# A nanobody against a Paenibacillus thioesterase

The surface this nanobody covers on a thioesterase domain-containing protein from Paenibacillus is a patchwork of helix, loop and strand, where acidic side chains lie beside nonpolar ones and exposed backbone carbonyls. Every structure and binding effect described here is predicted by computation rather than measured.

Target sequence: MTNVNLFCFPYAGGSAMFYKKWPQVRGEITVYPVELAGRGSRASDPNYQTLSQAVDEACNYVELHNAGGPYALFGHSMGGLLAYETACRLVAAGYRGAEHLFLSSTRCPHEQKRSEPTSHLSDDAFIQKIMDYRGTPDEVFKNKELKEYVLPILRSDFSIIENHRYEMKQPIDCPLTILYSTNDTVNREDVEPWADKTIQDCEFVVYPGTHFYILNYMDEVYSKIVLKLANAGRLMQY

Starting nanobody: DVQLQASGGGSVQAGGSLRLSCVASQNLSDSYKRGWYRQVPGSQRERVALIFKDYIKYAGSVEGRFTISRDNAKNSIYLQMNNLKPEDSAVYYCRANRLTGYWGQGTQVTVSS

The two are predicted to dock like this:
């Protein structure tokens, strides 16, 4: 069976390190954690000014590493939006479509803005707002050095998310698996519209927990991905 | 629950035509993906045609020969199958899908040489 490359996108403030917990090569799956500018191994690179810049880089990364073979995309929170936008842009540019998208704790985008920008808040007010919405793992704010390292990344990531103007697109020809949790501001009503973004099947999977439920279910989520990708040809026909 | 009733199958010689119909037990919105799938024994079901809002897609093997259409007043979709080939022989299933997928029971199409 053909190997499938899984490109994984981090949440706001996160890095490619988040996905190192998954087996990087297992059976027919190879995991490609995407490192975004301004963090991790790319800490010296300038932060993105727009989500479109991040999506362009992601498209280039996929094209460089995928060699025209089958691939899938995974993203958590901000990473889910990046995965979706990247998949759409790749197809619009004439690249082969993804075998599957896995979108975790990701609100389905729409044309209307829903929240006030955070760019004008003091550090303390911004941190409190992020903690109130559970937008980042709590442990980041327990360590002063880690907080100071991550805070500029968080500000940049929230800025590009908040300033992103969703543009209506034709539905993609790619199955979706939408993962979400029972106690999150991103709820069933926020994710159900994902069914309208694809002409293929859209599966919904719920886990107990909060916005970062995935920290307690990394192995189960990985197993779900492996199962779906092993059945990709059959799922594309259903 | 939505029930789908497929009909219109039968036997024809190669080059012939058939029209399949699928009626839903209740009015479905345009947000439902509606389509036709087919299956030969021992194989997976394959998508033949799909209609979703203004989007229509066909399998490459049937494009130009098959036409999907929708009549919302009758809660129905149709598949007009022209210039049939022996490889089109299969059980044809209709589907309606958004959050939950529903399948019809299927109708046999047999195309002889």
């Amino acid at each position: 069976m053909t190997n499938v490359n899984l490109f994984c996108f981090p949440y706001a403030g996160g890095s490619a390190m988040f996905y190192k917990k998954w087996p990087q090569v297992r059976g027919e799956i190879t995991v490609y954690p995407v490192e975004l500018a301004g963090r991790g191994s790319r800490a010296s690179d300038p932060n993105y000014q727009t989500l479109s810049q991040a999506v362009d880089e992601a498209c280039n990364y996929v094209e460089l590493h995928n060699a025209g073979g089958p691939y899938a995309l995974f993203g958590h929170s901000m990473g889910g939006l990046l995965a979706y936008e990247t998949a759409c842009r790749l197809v619009a540019a004439g690249y082969r479509g993804a075998e599957h998208l896995f979108l975790s704790s990701t609100r389905c985008p729409h044309e209307q803005k829903r929240s006030e920008p955070t760019s004008h808040l003091s550090d303390d007010a911004f941190i409190q707002k992020i903690m109130d919405y559970r937008g980042t793992p709590d442990e980041v704010f327990k360590n002063k050095e880690l907080k100071e390292y991550v805070l500029p990344i968080l500000r940049s990531d929230f800025s590009i998310i908040e300033n992103h103007r969703y543009e209506m697109k034709q539905p993609i020809d790619c199955p979706l698996t939408i993962l979400y949790s029972t106690n999150d501001t991103v709820n069933r009503e926020d994710v159900e519209p994902w069914a309208d973004k694809t002409i293929q099947d859209c599966e919904f999977v719920v886990y107990p927990g909060t916005h970062f439920y995935i920290l307690n279910y990394m192995d189960e989520v990985y197993s779900k991905i492996v199962l779906k990708l092993a059945n990709a040809g059959r799922l594309m026909q259903y | 629950d939505v029930q789908l009733q497929a009909s219109g199958g039968g036997s024809v010689q190669a080059g012939g035509s058939l029209r399949l119909s699928c009626v839903a037990s209740q009015n479905l919105s345009d947000s439902y993906k509606r389509g036709w799938y087919r299956q030969v024994p021992g194989s997976q079901r394959e998508r033949v045609a799909l209609i979703f809002k203004d989007y229509i897609k066909y399998a490459g093997s049937v494009e130009g020969r098959f036409t999907i259409s929708r009549d919302n007043a009758k809660n129905s979709i149709y598949l007009q199958m022209n210039n049939l080939k022996p490889e089109d022989s299969a059980v044809y299933y209709c589907r309606a899908n958004r959050l939950t997928g529903y399948w019809g029971q299927g109708t046999q199409v047999t195309v002889s040489s």

Residues are numbered sequentially along each chain, without an antibody numbering scheme. All mutations are in the nanobody, and each candidate is compared with the baseline, the best design so far.

## Y55V

Y55, in CDR2, only grazes the target's Q170. Exchanging it for valine is computed to be neutral. The smaller side chain brushes Q170, P171 and I199, which suggests that the aromatic ring contributes little. The baseline keeps tyrosine.

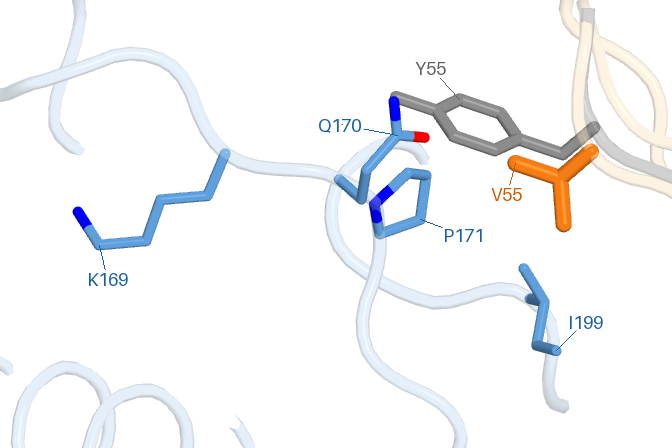
Y55V near target Q170, P171 and I199, with the old side chain gray, the new one orange and target residues blue. Here and below, any dashes link polar atoms that lie close in one sampled model; the text goes by what most predictions agree on, which may be fewer bonds.

## Y55E

The next candidate replaces the same lightly engaged tyrosine with glutamate. This is computed to be strongly unfavorable, and no reliable binding arrangement emerges. A carboxylate is probably costly beside the target's nonpolar P171 and I199, on a surface that is already acidic.

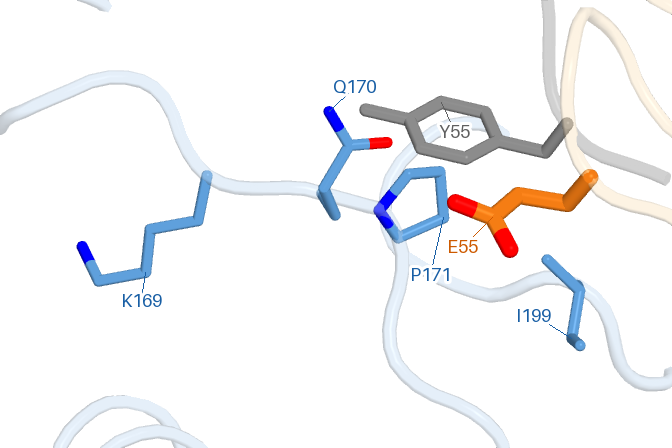
Y55E near target K169, Q170, P171 and I199.

## Y55M

Methionine offers a flexible, nonpolar alternative to Y55 and its glancing contact with target Q170. The computed effect is negligible. M55 lies against Q170, P171 and I199, but the fuller contact brings no evident gain, and the baseline stands.

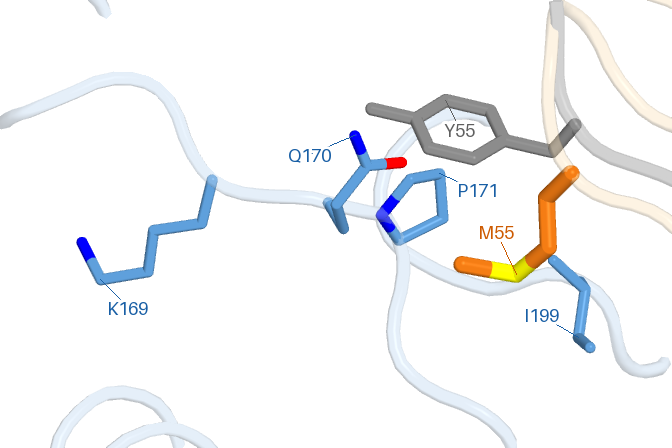
Y55M near target Q170, P171 and I199.

## R95F/R98L

In CDR3, R95 forms a salt bridge with target D201, and R98 with D196. Making both hydrophobic is computed to be highly unfavorable, leaving the complex without a dependable model. Neither replacement can pair with an aspartate, a likely cause, although the two losses cannot be weighed separately.

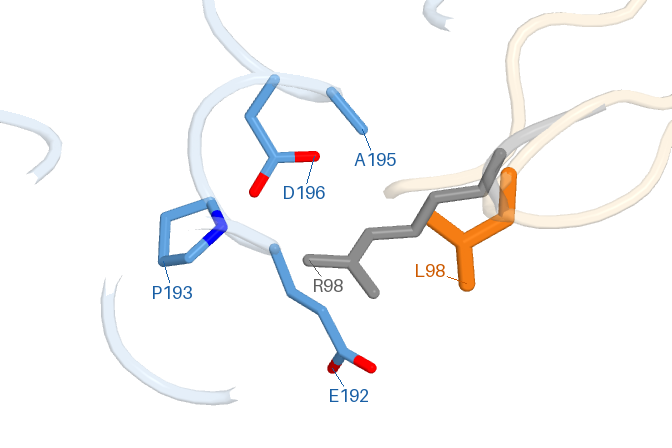
R98L, laid onto the earlier design's pose, with target E192, A195 and D196.

## F52M/R95D/R98K

This candidate changes the same arginines, the partners of target D201 and D196, along with CDR2's F52, which rests against P171 and D196. The combination is computed to be very unfavorable, and the nanobody cannot be placed with confidence. Lysine preserves the charge at 98, but aspartate at 95 would face another acid. That repulsion and the missing phenyl ring are both plausible causes.

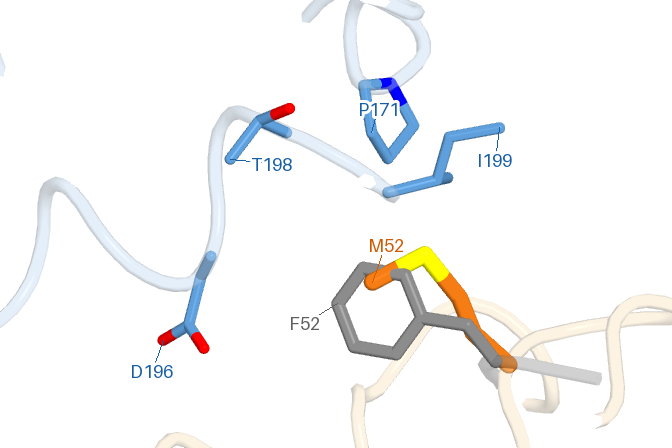
F52M with target P171, D196, T198 and I199.

## K33T/F52N/Y55I

K33, in CDR1, hydrogen-bonds to the target backbone at A195, T198 and Q200 and lies along I199. F52 covers P171 and D196, while Y55 skims Q170. Replacing all three is computed to be sharply unfavorable, with no credible docking. Since other nonpolar residues are tolerated at 55, suspicion falls on threonine's short reach and asparagine's polarity.

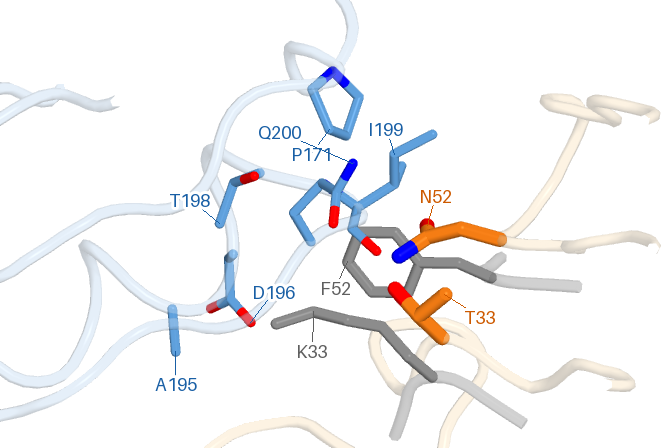
K33T and F52N with target P171, A195, T198, I199 and Q200.

## N97Y

N97, in CDR3, makes a hydrogen bond to target D201. Tyrosine in its place is computed to be favorable. Y97 settles against I199 and hydrogen-bonds to that residue's backbone, while K33 loses its bond to Q200. Combining nonpolar contact with a backbone bond apparently outweighs what is given up. N97Y enters the baseline.

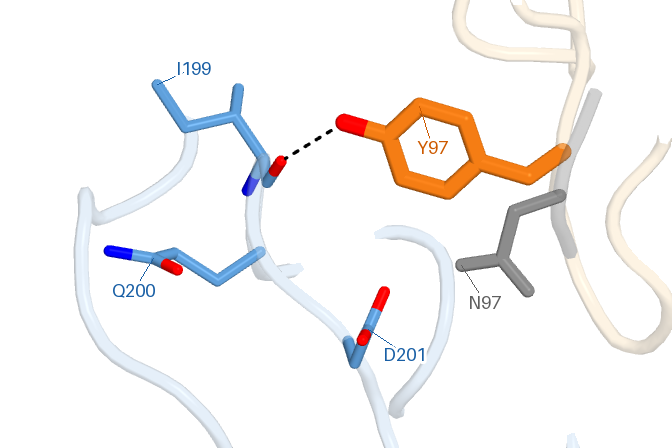
N97Y with target I199, Q200 and D201.

## S31R/K53G/L99T

S31 in CDR1 makes only faint contact with target D196, K53 in CDR2 has no persistent partner, and L99 in CDR3 lies against E192 and F204. Together, their replacements are computed to be favorable.

R31 forms a salt bridge with D196, T99 retains leucine's partners, and G53 remains unengaged. Elsewhere, R98 adds a bridge to E192 and Y97 extends its contact to Q200. Better charge pairing along the acidic helix is a reasonable explanation, though no mutation is tested alone. All three are carried forward.

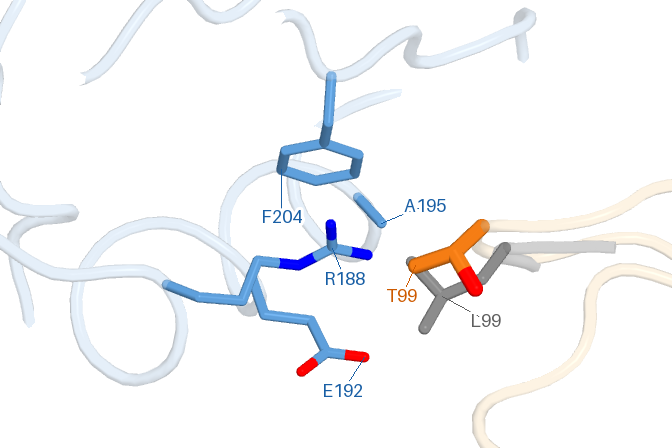
L99T with target R188, E192, A195 and F204.

## Y55L/K57V

In the current baseline, CDR2's Y55 lies against target Q170, P171 and I199, and K57 forms a salt bridge with D173. Shortening both to aliphatic residues is computed to be favorable. L55 contacts only P171, and V57 just grazes I199. These reduced contacts do not explain the gain, though the nanobody's framework residue R47 still provides a partner for D173. Both mutations join the baseline.

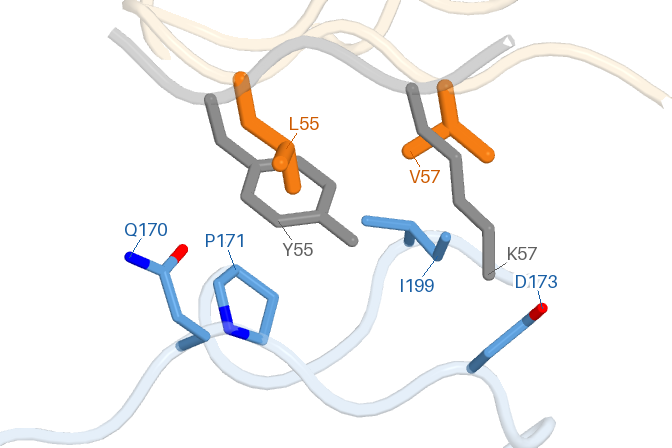
Y55L and K57V with target Q170, P171, D173 and I199.

## L50R/Y97F

L50, in CDR2, presses against target I199, while Y97 contacts I199 and Q200 and bonds to the I199 backbone. This pair of substitutions is computed to be unfavorable.

R50 still meets I199, but F97 contacts D201 instead and makes no backbone bond. Nanobody R47 trades its D173 salt bridge for a hydrogen bond to Q200, K33 regains the Q200 backbone, and F52 picks up T198. The lost hydroxyl, the added charge near R47, or both may be responsible. The baseline is retained.

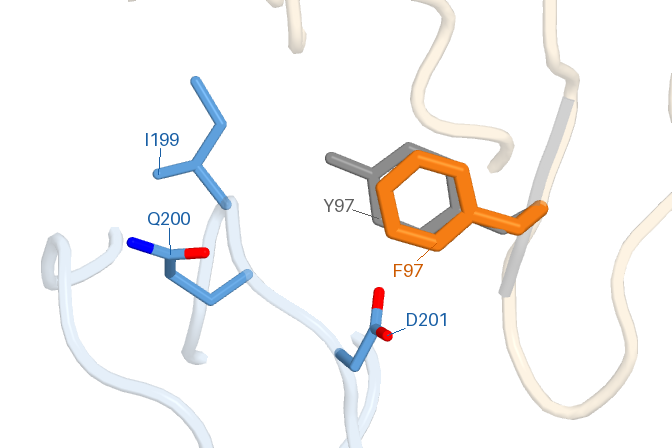
Y97F with target I199, Q200 and D201.

## K33R/L55Y/T100G

K33 bonds to the target backbone at A195 and T198 and flanks I199, L55 touches P171, and CDR3's T100 has no lasting contact. Changing them together is computed to be markedly unfavorable.

R33 keeps A195 and I199 but loses the T198 bond. Y55 again spans Q170, P171 and I199, nanobody R98 gains contact with A195, and G100 stays unengaged. Arginine's broad tip may fit the carbonyls less well than lysine's compact one, although the restored tyrosine or a loosened CDR3 could share the cost. None is kept.

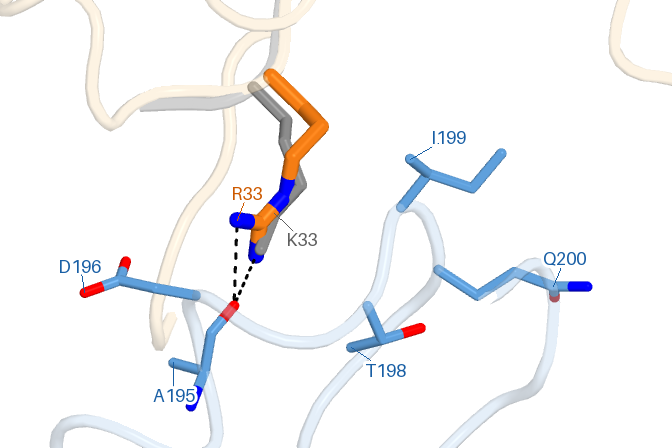
K33R with target A195, T198, I199 and Q200.

## L55W

Here tryptophan replaces the leucine that sits against target P171. The mutation is computed to be unfavorable. W55 reaches Q170 as well as P171, so lost contact does not account for the result. As with methionine, touching more of this loop brings no benefit, and the bulky ring may be awkward to accommodate. Leucine stays.

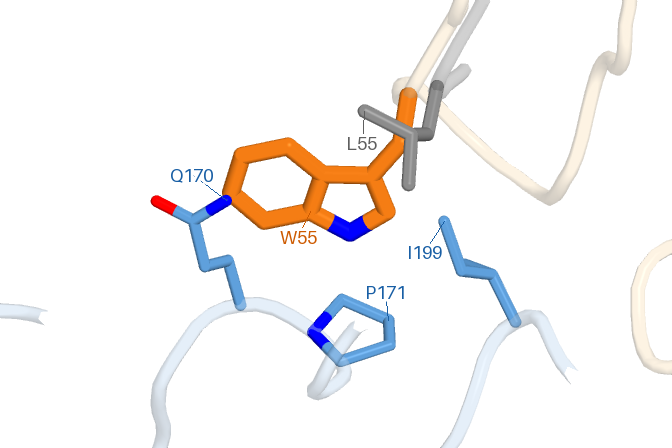
L55W with target Q170, P171 and I199.

## L50D/F52Y/R98Y

L50 contacts target I199, F52 covers P171 and D196, and R98 bridges to E192 and D196. The triple replacement is computed to be severely unfavorable and yields no trustworthy bound structure. It puts an acid against isoleucine, adds a hydroxyl to the phenyl ring and removes a positive charge from the acidic helix, any of which could contribute.

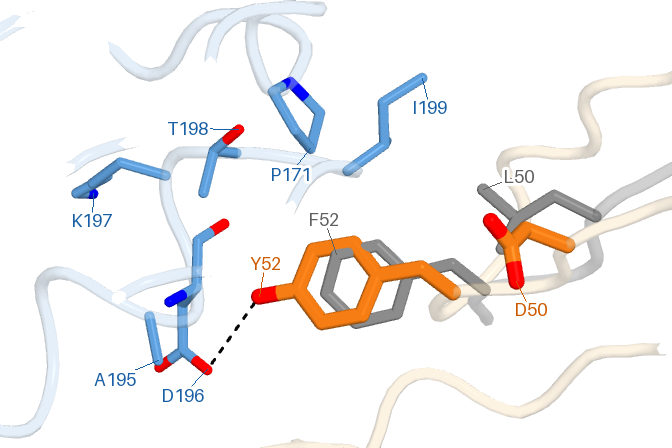
F52Y and L50D with target P171, D196 and I199.

## F52S/V57K/T99Y

F52 lies across target P171 and D196, V57 brushes I199, and T99 meets E192 and F204. This set of mutations is computed to be strongly unfavorable.

S52 holds no consistent contact, and K57 lies against I199 without recovering its D173 bridge. Y99 contacts E192 and A195 rather than F204, while nanobody R98 loses its bridge to E192. An uncovered P171 and crowding along the helix may both matter. The baseline is unchanged.

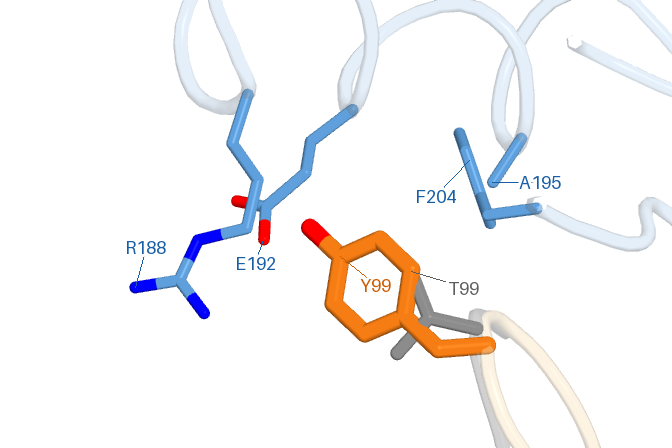
T99Y with target R188, E192, A195 and F204.

## The resulting design

The best design carries S31R/K53G/Y55L/K57V/N97Y/L99T, which together are computed to be strongly favorable relative to the start. Its interface is predicted with confidence.

Final nanobody: DVQLQASGGGSVQAGGSLRLSCVASQNLSDRYKRGWYRQVPGSQRERVALIFGDLIVYAGSVEGRFTISRDNAKNSIYLQMNNLKPEDSAVYYCRAYRTTGYWGQGTQVTVSS

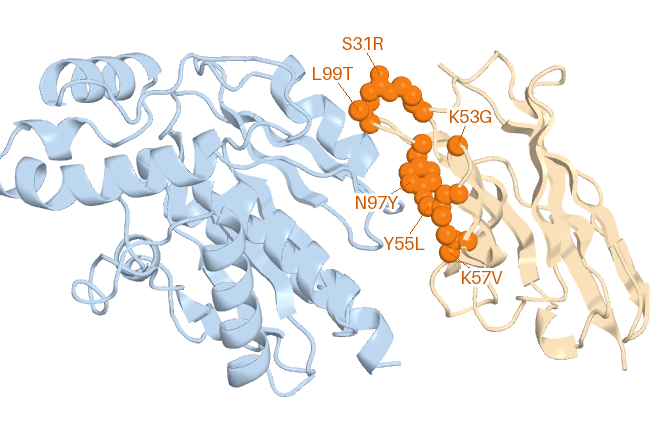
The final complex, with the target pale blue, the nanobody pale orange and side chains that differ from the start as orange spheres.

## What this target wants

The predictions favor positive side chains facing the target's acids: nanobody R31 and R98 at D196, R98 also at E192, R95 at D201 and R47 at D173. They favor nonpolar cover for the target's I199 and P171, supplied by L50, F52 and L55. The target backbone from A195 to I199 suits hydrogen-bond donors with the reach of K33 and Y97, and T99 is enough to meet F204.

The models argue against acids at nanobody positions 50, 55 and 95, tryptophan at 55 and tyrosine at 99, and against giving up K33, F52, R95, Y97 or R98. Only the preference for tyrosine over asparagine at 97 and the penalties for glutamate and tryptophan at 55 rest on single mutations. The rest is inferred from combined changes and modelled contacts.